# Shaping a nanobody against a Pseudomonas DUF4783 protein

The starting design is a nanobody that sits across a helical face and a neighbouring strand of its target, a DUF4783 domain-containing protein from Pseudomonas. All structures and outcomes here are computed predictions, and none comes from an experiment.

Target: MNKILLVIGMLFSLCATGSEQYDGIPDKFMGLVEKGDHISAVDLIFGGAKGPEKIDAETKFVKEQLLGVLGNFGKYYFHEKISEEKVGSRYARLTYIIGYKEKPLFISFVLYKNEKTWRVRSYTTNSNYKALVKSNNETL

Starting nanobody: QVQLQESGGGLVQAGGSLRLSCAASGNISGINSYGWYRQAPGKEREFVAGIIGSKTAYADSVKGRFTISRDNAKNTVYLQMNSLKPEDTAVYYCAAYDNVLGVNYWGQGTQVTVSS

Predicted starting complex, target first:
Amino acid sequence: MNKILLVIGMLFSLCATGSEQYDGIPDKFMGLVEKGDHISAVDLIFGGAKGPEKIDAETKFVKEQLLGVLGNFGKYYFHEKISEEKVGSRYARLTYIIGYKEKPLFISFVLYKNEKTWRVRSYTTNSNYKALVKSNNETL
Amino acid sequence: QVQLQESGGGLVQAGGSLRLSCAASGNISGINSYGWYRQAPGKEREFVAGIIGSKTAYADSVKGRFTISRDNAKNTVYLQMNSLKPEDTAVYYCAAYDNVLGVNYWGQGTQVTVSS
Repeated sequence: MNKILLVIGMLFSLCATGSEQYDGIPDKFMGLVEKGDHISAVDLIFGGAKGPEKIDAETKFVKEQLLGVLGNFGKYYFHEKISEEKVGSRYARLTYIIGYKEKPLFISFVLYKNEKTWRVRSYTTNSNYKALVKSNNETL
Repeated sequence: QVQLQESGGGLVQAGGSLRLSCAASGNISGINSYGWYRQAPGKEREFVAGIIGSKTAYADSVKGRFTISRDNAKNTVYLQMNSLKPEDTAVYYCAAYDNVLGVNYWGQGTQVTVSS
């Protein structure tokens, strides 16, 4: 009786622990893209709920660029983490495939942990995986 | 792929003007936005101006002095730089963004030097 409950509890804990890596940033982003909430997904990358209300012109411009990509690819079908490159315990590059009807979008996040929290330091997109990998090797 | 060719850099006195050009060639059908960035010696690259469709954006340090524009027939983007200051001295880079492929392209840069 208690044996089944312990196994379920342990499996749930492992799944929760896995989904909370990097403060859950990649999983939250993908969940928002799945819902079609591209504005919130993009805001997550730029920390849109944090700090002063002033948004510099670059942030606005880059947000509009990424919104355009996500909107242009259409309806989400699936996503998958395809690689994870760690540099010590506070820096990582995670690469995902996002599947759409006609083509995939590959996105890489560079994540950095300061004292307590993870943040997106940069991202890269491409619909061509080989080109994304080449770009990642030039910027990590 | 896409090639970006900047031109129009050079030496100019403070208060003067320059016009930068960036010609895009290659597989450009997916390009929907352009930007100008600059990098001064010992500093990080910073955003100067951008254009997506008819919408423009400018860094505060150049607003009112610089104008970005595009000529779709020539596949060229321009940066008109007026009232130049010594602090505008930098290498200026053109960037293009393809929202069909989800990728950025960069030019080689052009030097702008503003003497006092």

Numbering is sequential along each chain, with no antibody scheme. On the helical face, the binder's Ser33 (CDR1), Phe47 (framework) and Ile52 (CDR2) gather around target Phe61, and its Lys55 forms a salt bridge with target Glu64. CDR3 covers target Gln65 and Val69, and its backbone hydrogen-bonds to the target's stretch from Thr125 to Ser127.

## CDR3 between helix and strand

What does N99L/V100D do in CDR3?

The design ranks higher and becomes the current lead. Binder Leu99 extends asparagine's packing on target Val69 to Gly68 and Asn72, and binder Asp100 adds a hydrogen bond to that same Asn72. Together these seem to outweigh a lost backbone bond to target Asn126.

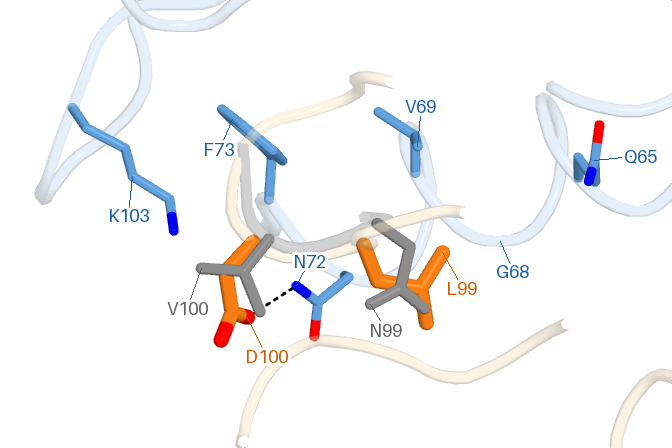
N99L/V100D, with old side chains gray, new ones orange, and target residues including Val69 and Asn72 blue. These views use one predicted model apiece and draw its polar contacts as dashes; a bond that most other predictions lack is treated as absent in the text.

How does Y97F/L99N/D100V/V103L, which includes reversing both mutations, compare?

It ranks about level, so the current lead stays. Binder Phe97 and Val100 reach target Phe61 and Phe73, respectively, but the loop gives up backbone bonds, including one to target Ser127. Gains and losses may cancel.

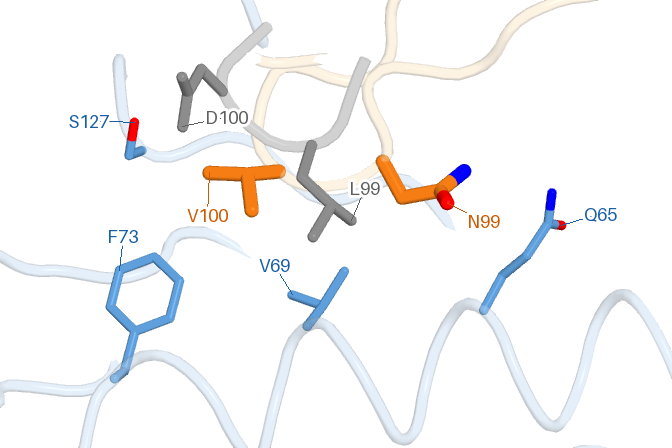
D100V and L99N near target Gln65 and Phe73, with the old binder laid onto the new pose.

What if Y97F comes within Y97F/L101I/V103Q/N104D?

This set ranks higher and is carried forward. Binder Gln103 adds a hydrogen bond to target Asn126, which valine's side chain cannot make. Binder Phe97 trades target Val69 for Phe61, while binder Ile101 keeps the backbone pairing with target Ser127. No single mutation can take the credit.

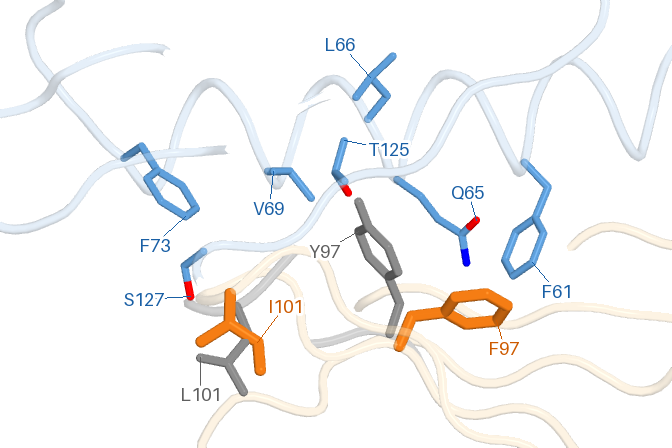
L101I and Y97F with target Phe61, Gln65 and Ser127.

## The helical face and the CDR3 tip

Where does I52L/I101M place the design?

Lower than the current lead. Binder Ile52 touches target Phe61, Glu64 and Gln65, whereas leucine reaches only Glu64. Binder Met101 retains its backbone pairing, so the altered branching at 52 is the likelier cost.

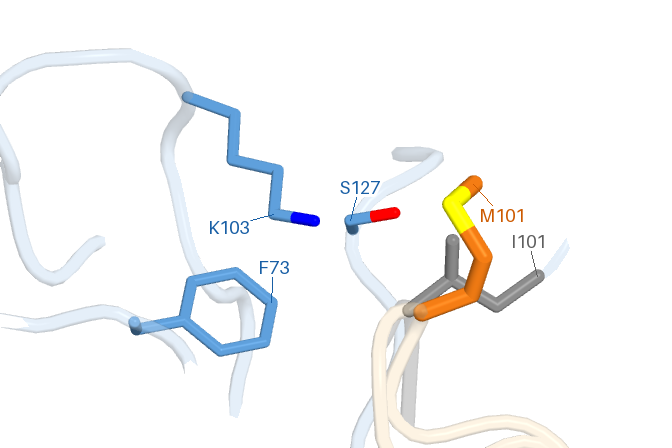
I101M beside target Phe73, Lys103 and Ser127.

What follows from G50N/L99I, in CDR2 and CDR3?

The variant ranks far lower, and its placement is too uncertain to read contacts from. Binder Gly50 grazes target Phe61 and may leave no room for asparagine, though isoleucine at 99 could also fit the helix poorly.

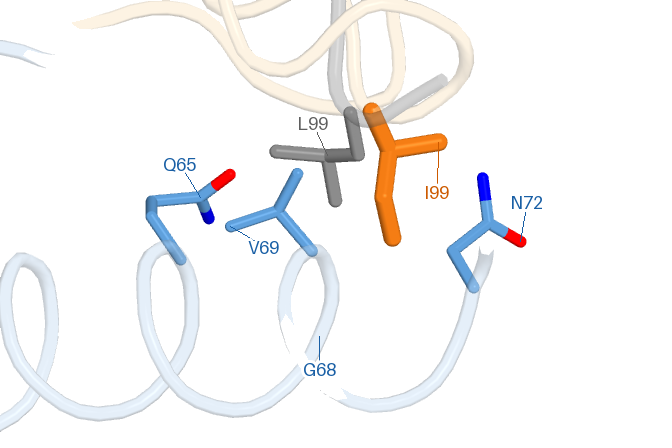
L99I with target Gln65, Gly68, Val69 and Asn72.

How does S33L/L99Q, exchanging polar and nonpolar side chains, fare?

It ranks lower. Binder Leu33 lies against target Phe61 and Gln65 but cannot make serine's hydrogen bond to the latter. Binder Gln99 touches only target Gly68, losing leucine's packing and the backbone bond to target Asn72. Either loss could matter.

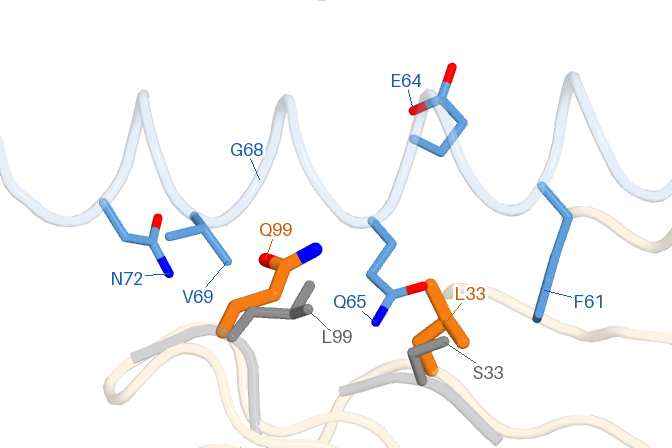
L99Q and S33L along target Phe61, Gln65 and Gly68.

What comes of the round that tries I52A/L99N/I101T/Q103I?

A lower rank results. The binder's short Ala52 no longer reaches target Phe61 or Gln65, its Asn99 keeps only target Val69, and its Ile103 lets go of target Asn126. The salt bridge also disappears, so the cost is probably shared.

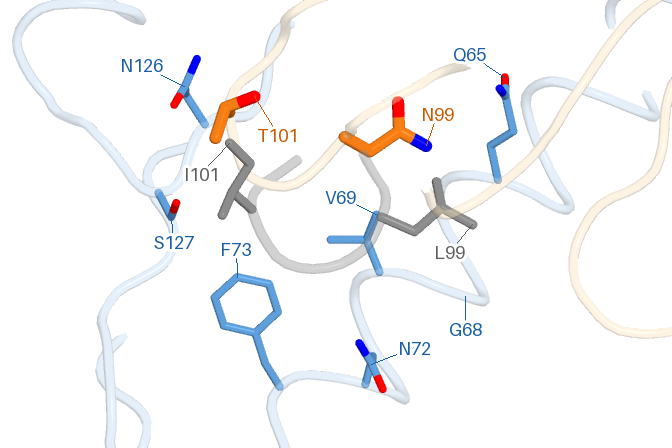
L99N and I101T near target Val69, Asn126 and Ser127.

## Along the target strand

What happens when D100V/Q103K makes CDR3 more positive?

The design ranks lower. Binder Val100 finds target Phe73 and takes over the pairing with target Ser127, suggesting that the loop slips by one residue. Bonds to target Asn72 and Thr125 vanish, and the new lysine lacks glutamine's hold on target Asn126.

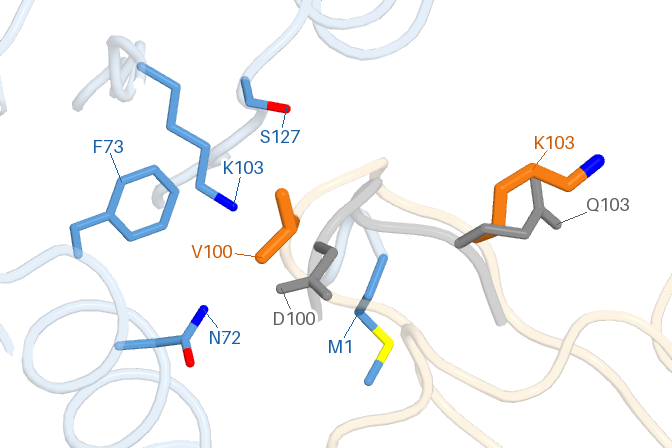
D100V/Q103K near target Asn72, Phe73 and Ser127, with the old binder laid onto the new pose.

How does I101L/G102A affect the ranking?

It ranks higher, giving a new current lead. Binder Ala102 keeps glycine's backbone bond to target Thr125 and now nestles against target Val69, Phe73, Thr125 and Asn126. Its methyl plausibly fills a small hollow, although binder Leu101 also gains a bond to target Ser127.

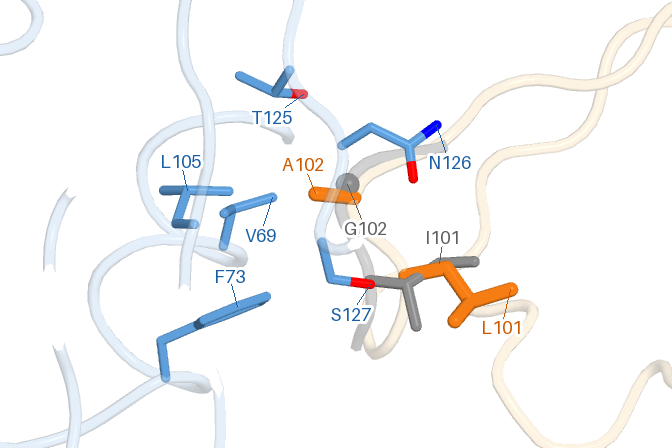
G102A and I101L among target Val69, Phe73, Thr125 and Ser127.

## Around target Phe61 and Gln65

What is the effect of Y34K/G35P/I52K/Y58V in CDR1 and CDR2?

The combination ranks lower. Binder Lys52 forms a salt bridge with target Glu64, but binder Lys55 loses its own, and isoleucine's contact with target Gln65 goes. Binder Pro35 touches target Phe61 yet might strain the nanobody's fold.

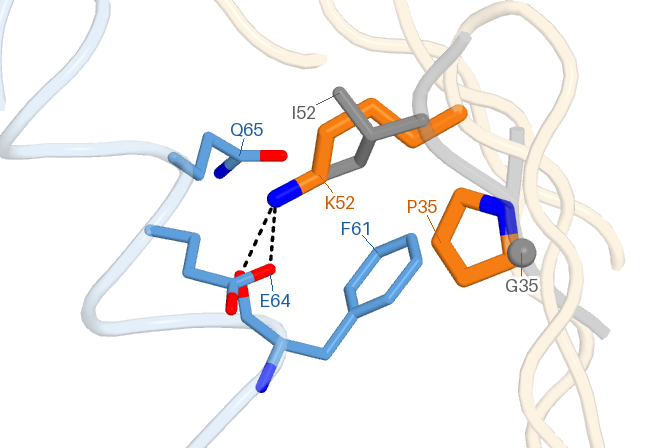
I52K and G35P beside target Phe61, Glu64 and Gln65.

Where does I51V/F97L/L99Y/D100H land?

It ranks higher, and all four mutations join the current lead. Binder Tyr99 spans target Gln65 as well as Gly68, Val69 and Asn72, its broad ring apparently suiting the flat surface at the glycine. Binder His100 exchanges aspartate's bond to target Asn72 for another to target Lys103. Binder Leu97 keeps only target Gln65, and binder Val51 remains peripheral. Their separate contributions are unresolved.

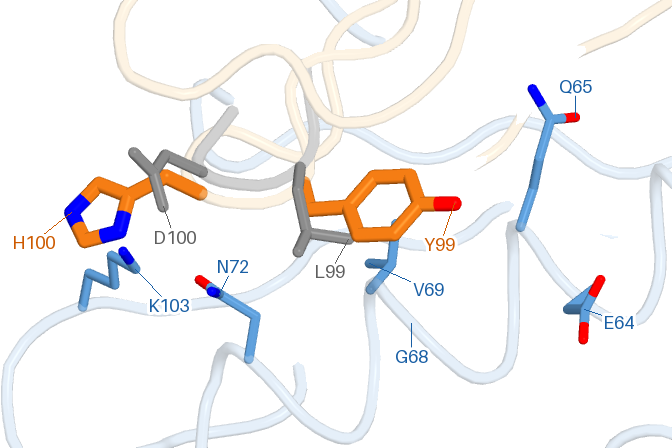
L99Y and D100H with target Gln65, Gly68, Asn72 and Lys103.

## Small side chains facing target Phe61 and Thr125

What difference does Y34N/A102S make?

The rank is essentially unchanged, and neither mutation is kept. Binder Ser102 adds hydrogen bonding to target Thr125 and touches target Val69 instead of Phe73, perhaps an even trade. Binder position 34 stays at the fringe.

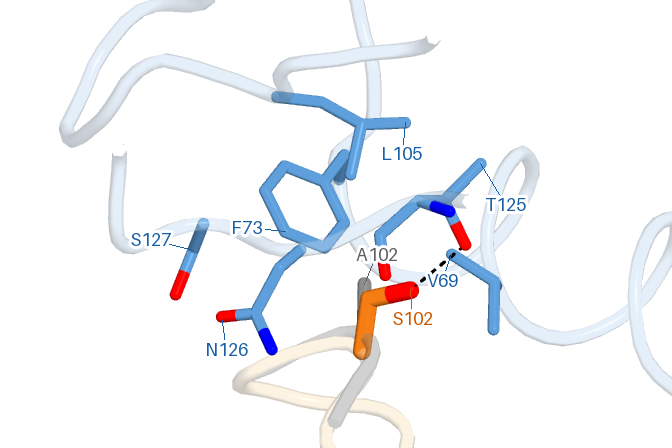
A102S among target Val69, Phe73 and Thr125.

How does G50A/K55L/A57V/H100K compare with the current lead?

It comes out lower. Binder Ala50 now meets target Phe61, while binder Val57 leaves that ring for the target's Ala57. Binder Lys100 loses histidine's extra bond to target Lys103 and may be repelled by its like charge.

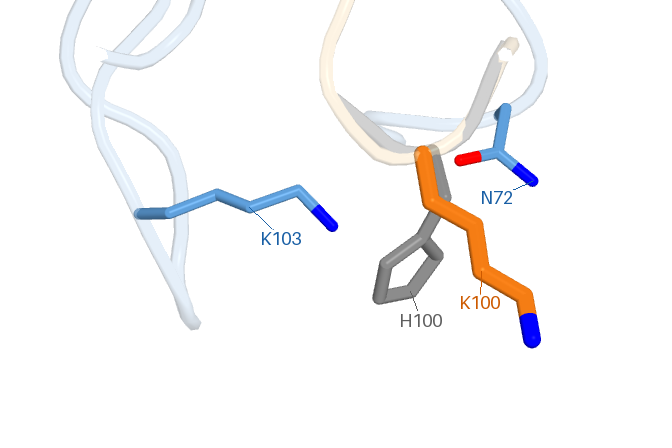
H100K beside target Asn72 and Lys103.

What about L97I/A102V, with two beta-branched side chains?

This pair ranks far lower. Binder Ile97 still touches target Gln65, but binder Val102 loses the backbone bond to target Thr125. Valine may be bulky enough to push the loop off the strand, where glycine, alanine and serine all fit.

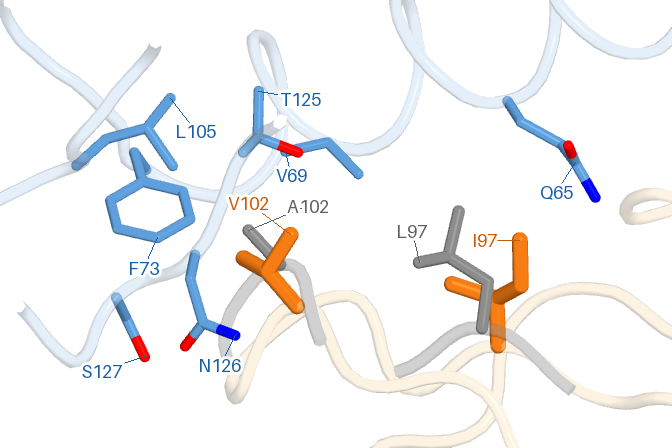
A102V and L97I with target Gln65, Phe73 and Thr125.

## CDR2 and CDR3 on the helix

How does the design respond to G50E/Y99L?

It ranks far lower, with no reliable placement on the target. Leucine at binder position 99 serves in earlier leads, so suspicion falls on glutamate, which would crowd a charge against target Phe61.

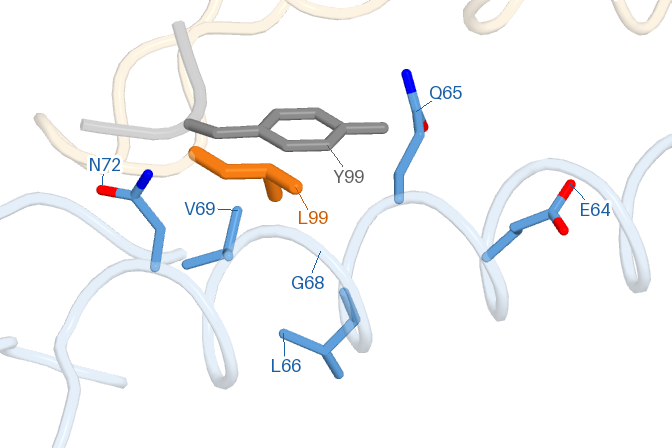
Y99L near target Gln65, Gly68 and Asn72, with the variant laid onto the earlier design's pose.

What does S33T/I52D/Y58N/L97F bring?

A far lower rank. Binder Asp52 replaces isoleucine's packing with a negative charge near target Glu64, making repulsion a likely cause. Binder Thr33 and Phe97 both preserve their contacts with target Gln65.

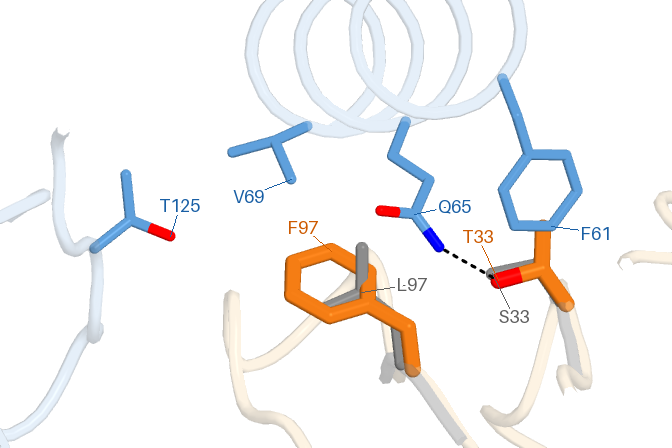
L97F and S33T with target Phe61, Gln65 and Val69.

## The whole interface

The best design comes from the I51V/F97L/L99Y/D100H round. It ranks far higher than the start, has a confidently predicted interface, and carries I51V/Y97L/N99Y/V100H/G102A/V103Q/N104D overall.

Final nanobody: QVQLQESGGGLVQAGGSLRLSCAASGNISGINSYGWYRQAPGKEREFVAGVIGSKTAYADSVKGRFTISRDNAKNTVYLQMNSLKPEDTAVYYCAALDYHLAQDYWGQGTQVTVSS

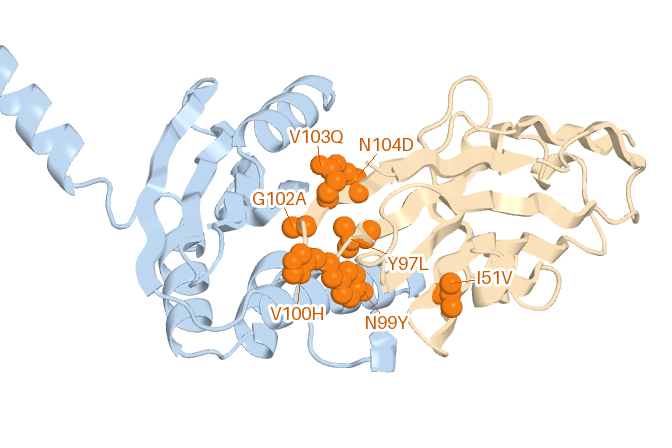
The final complex, target pale blue and binder pale orange, with side chains that differ from the start as orange spheres.

Because mutations come in groups, each position's preferences are inferred. On the helical face, the predictions favor nonpolar cover for target Phe61 from binder Phe47, Ile52 and Ala57, and a small hydroxyl side chain at binder 33 for target Gln65. They also favor leucine or, in the best design, tyrosine at binder 99, lying over target Gly68 and Val69.

Toward the strand, they favor backbone bonds from binder 101 and 102 to target Ser127 and Thr125, with 102 as small as alanine or serine. On either side, binder His100 and Gln103 supply hydrogen bonds to target Lys103 and Asn126, respectively. They disfavor enlarging binder Gly50, replacing Ile52 (especially with an acid), putting valine at 102, or placing lysine at 100 or 103.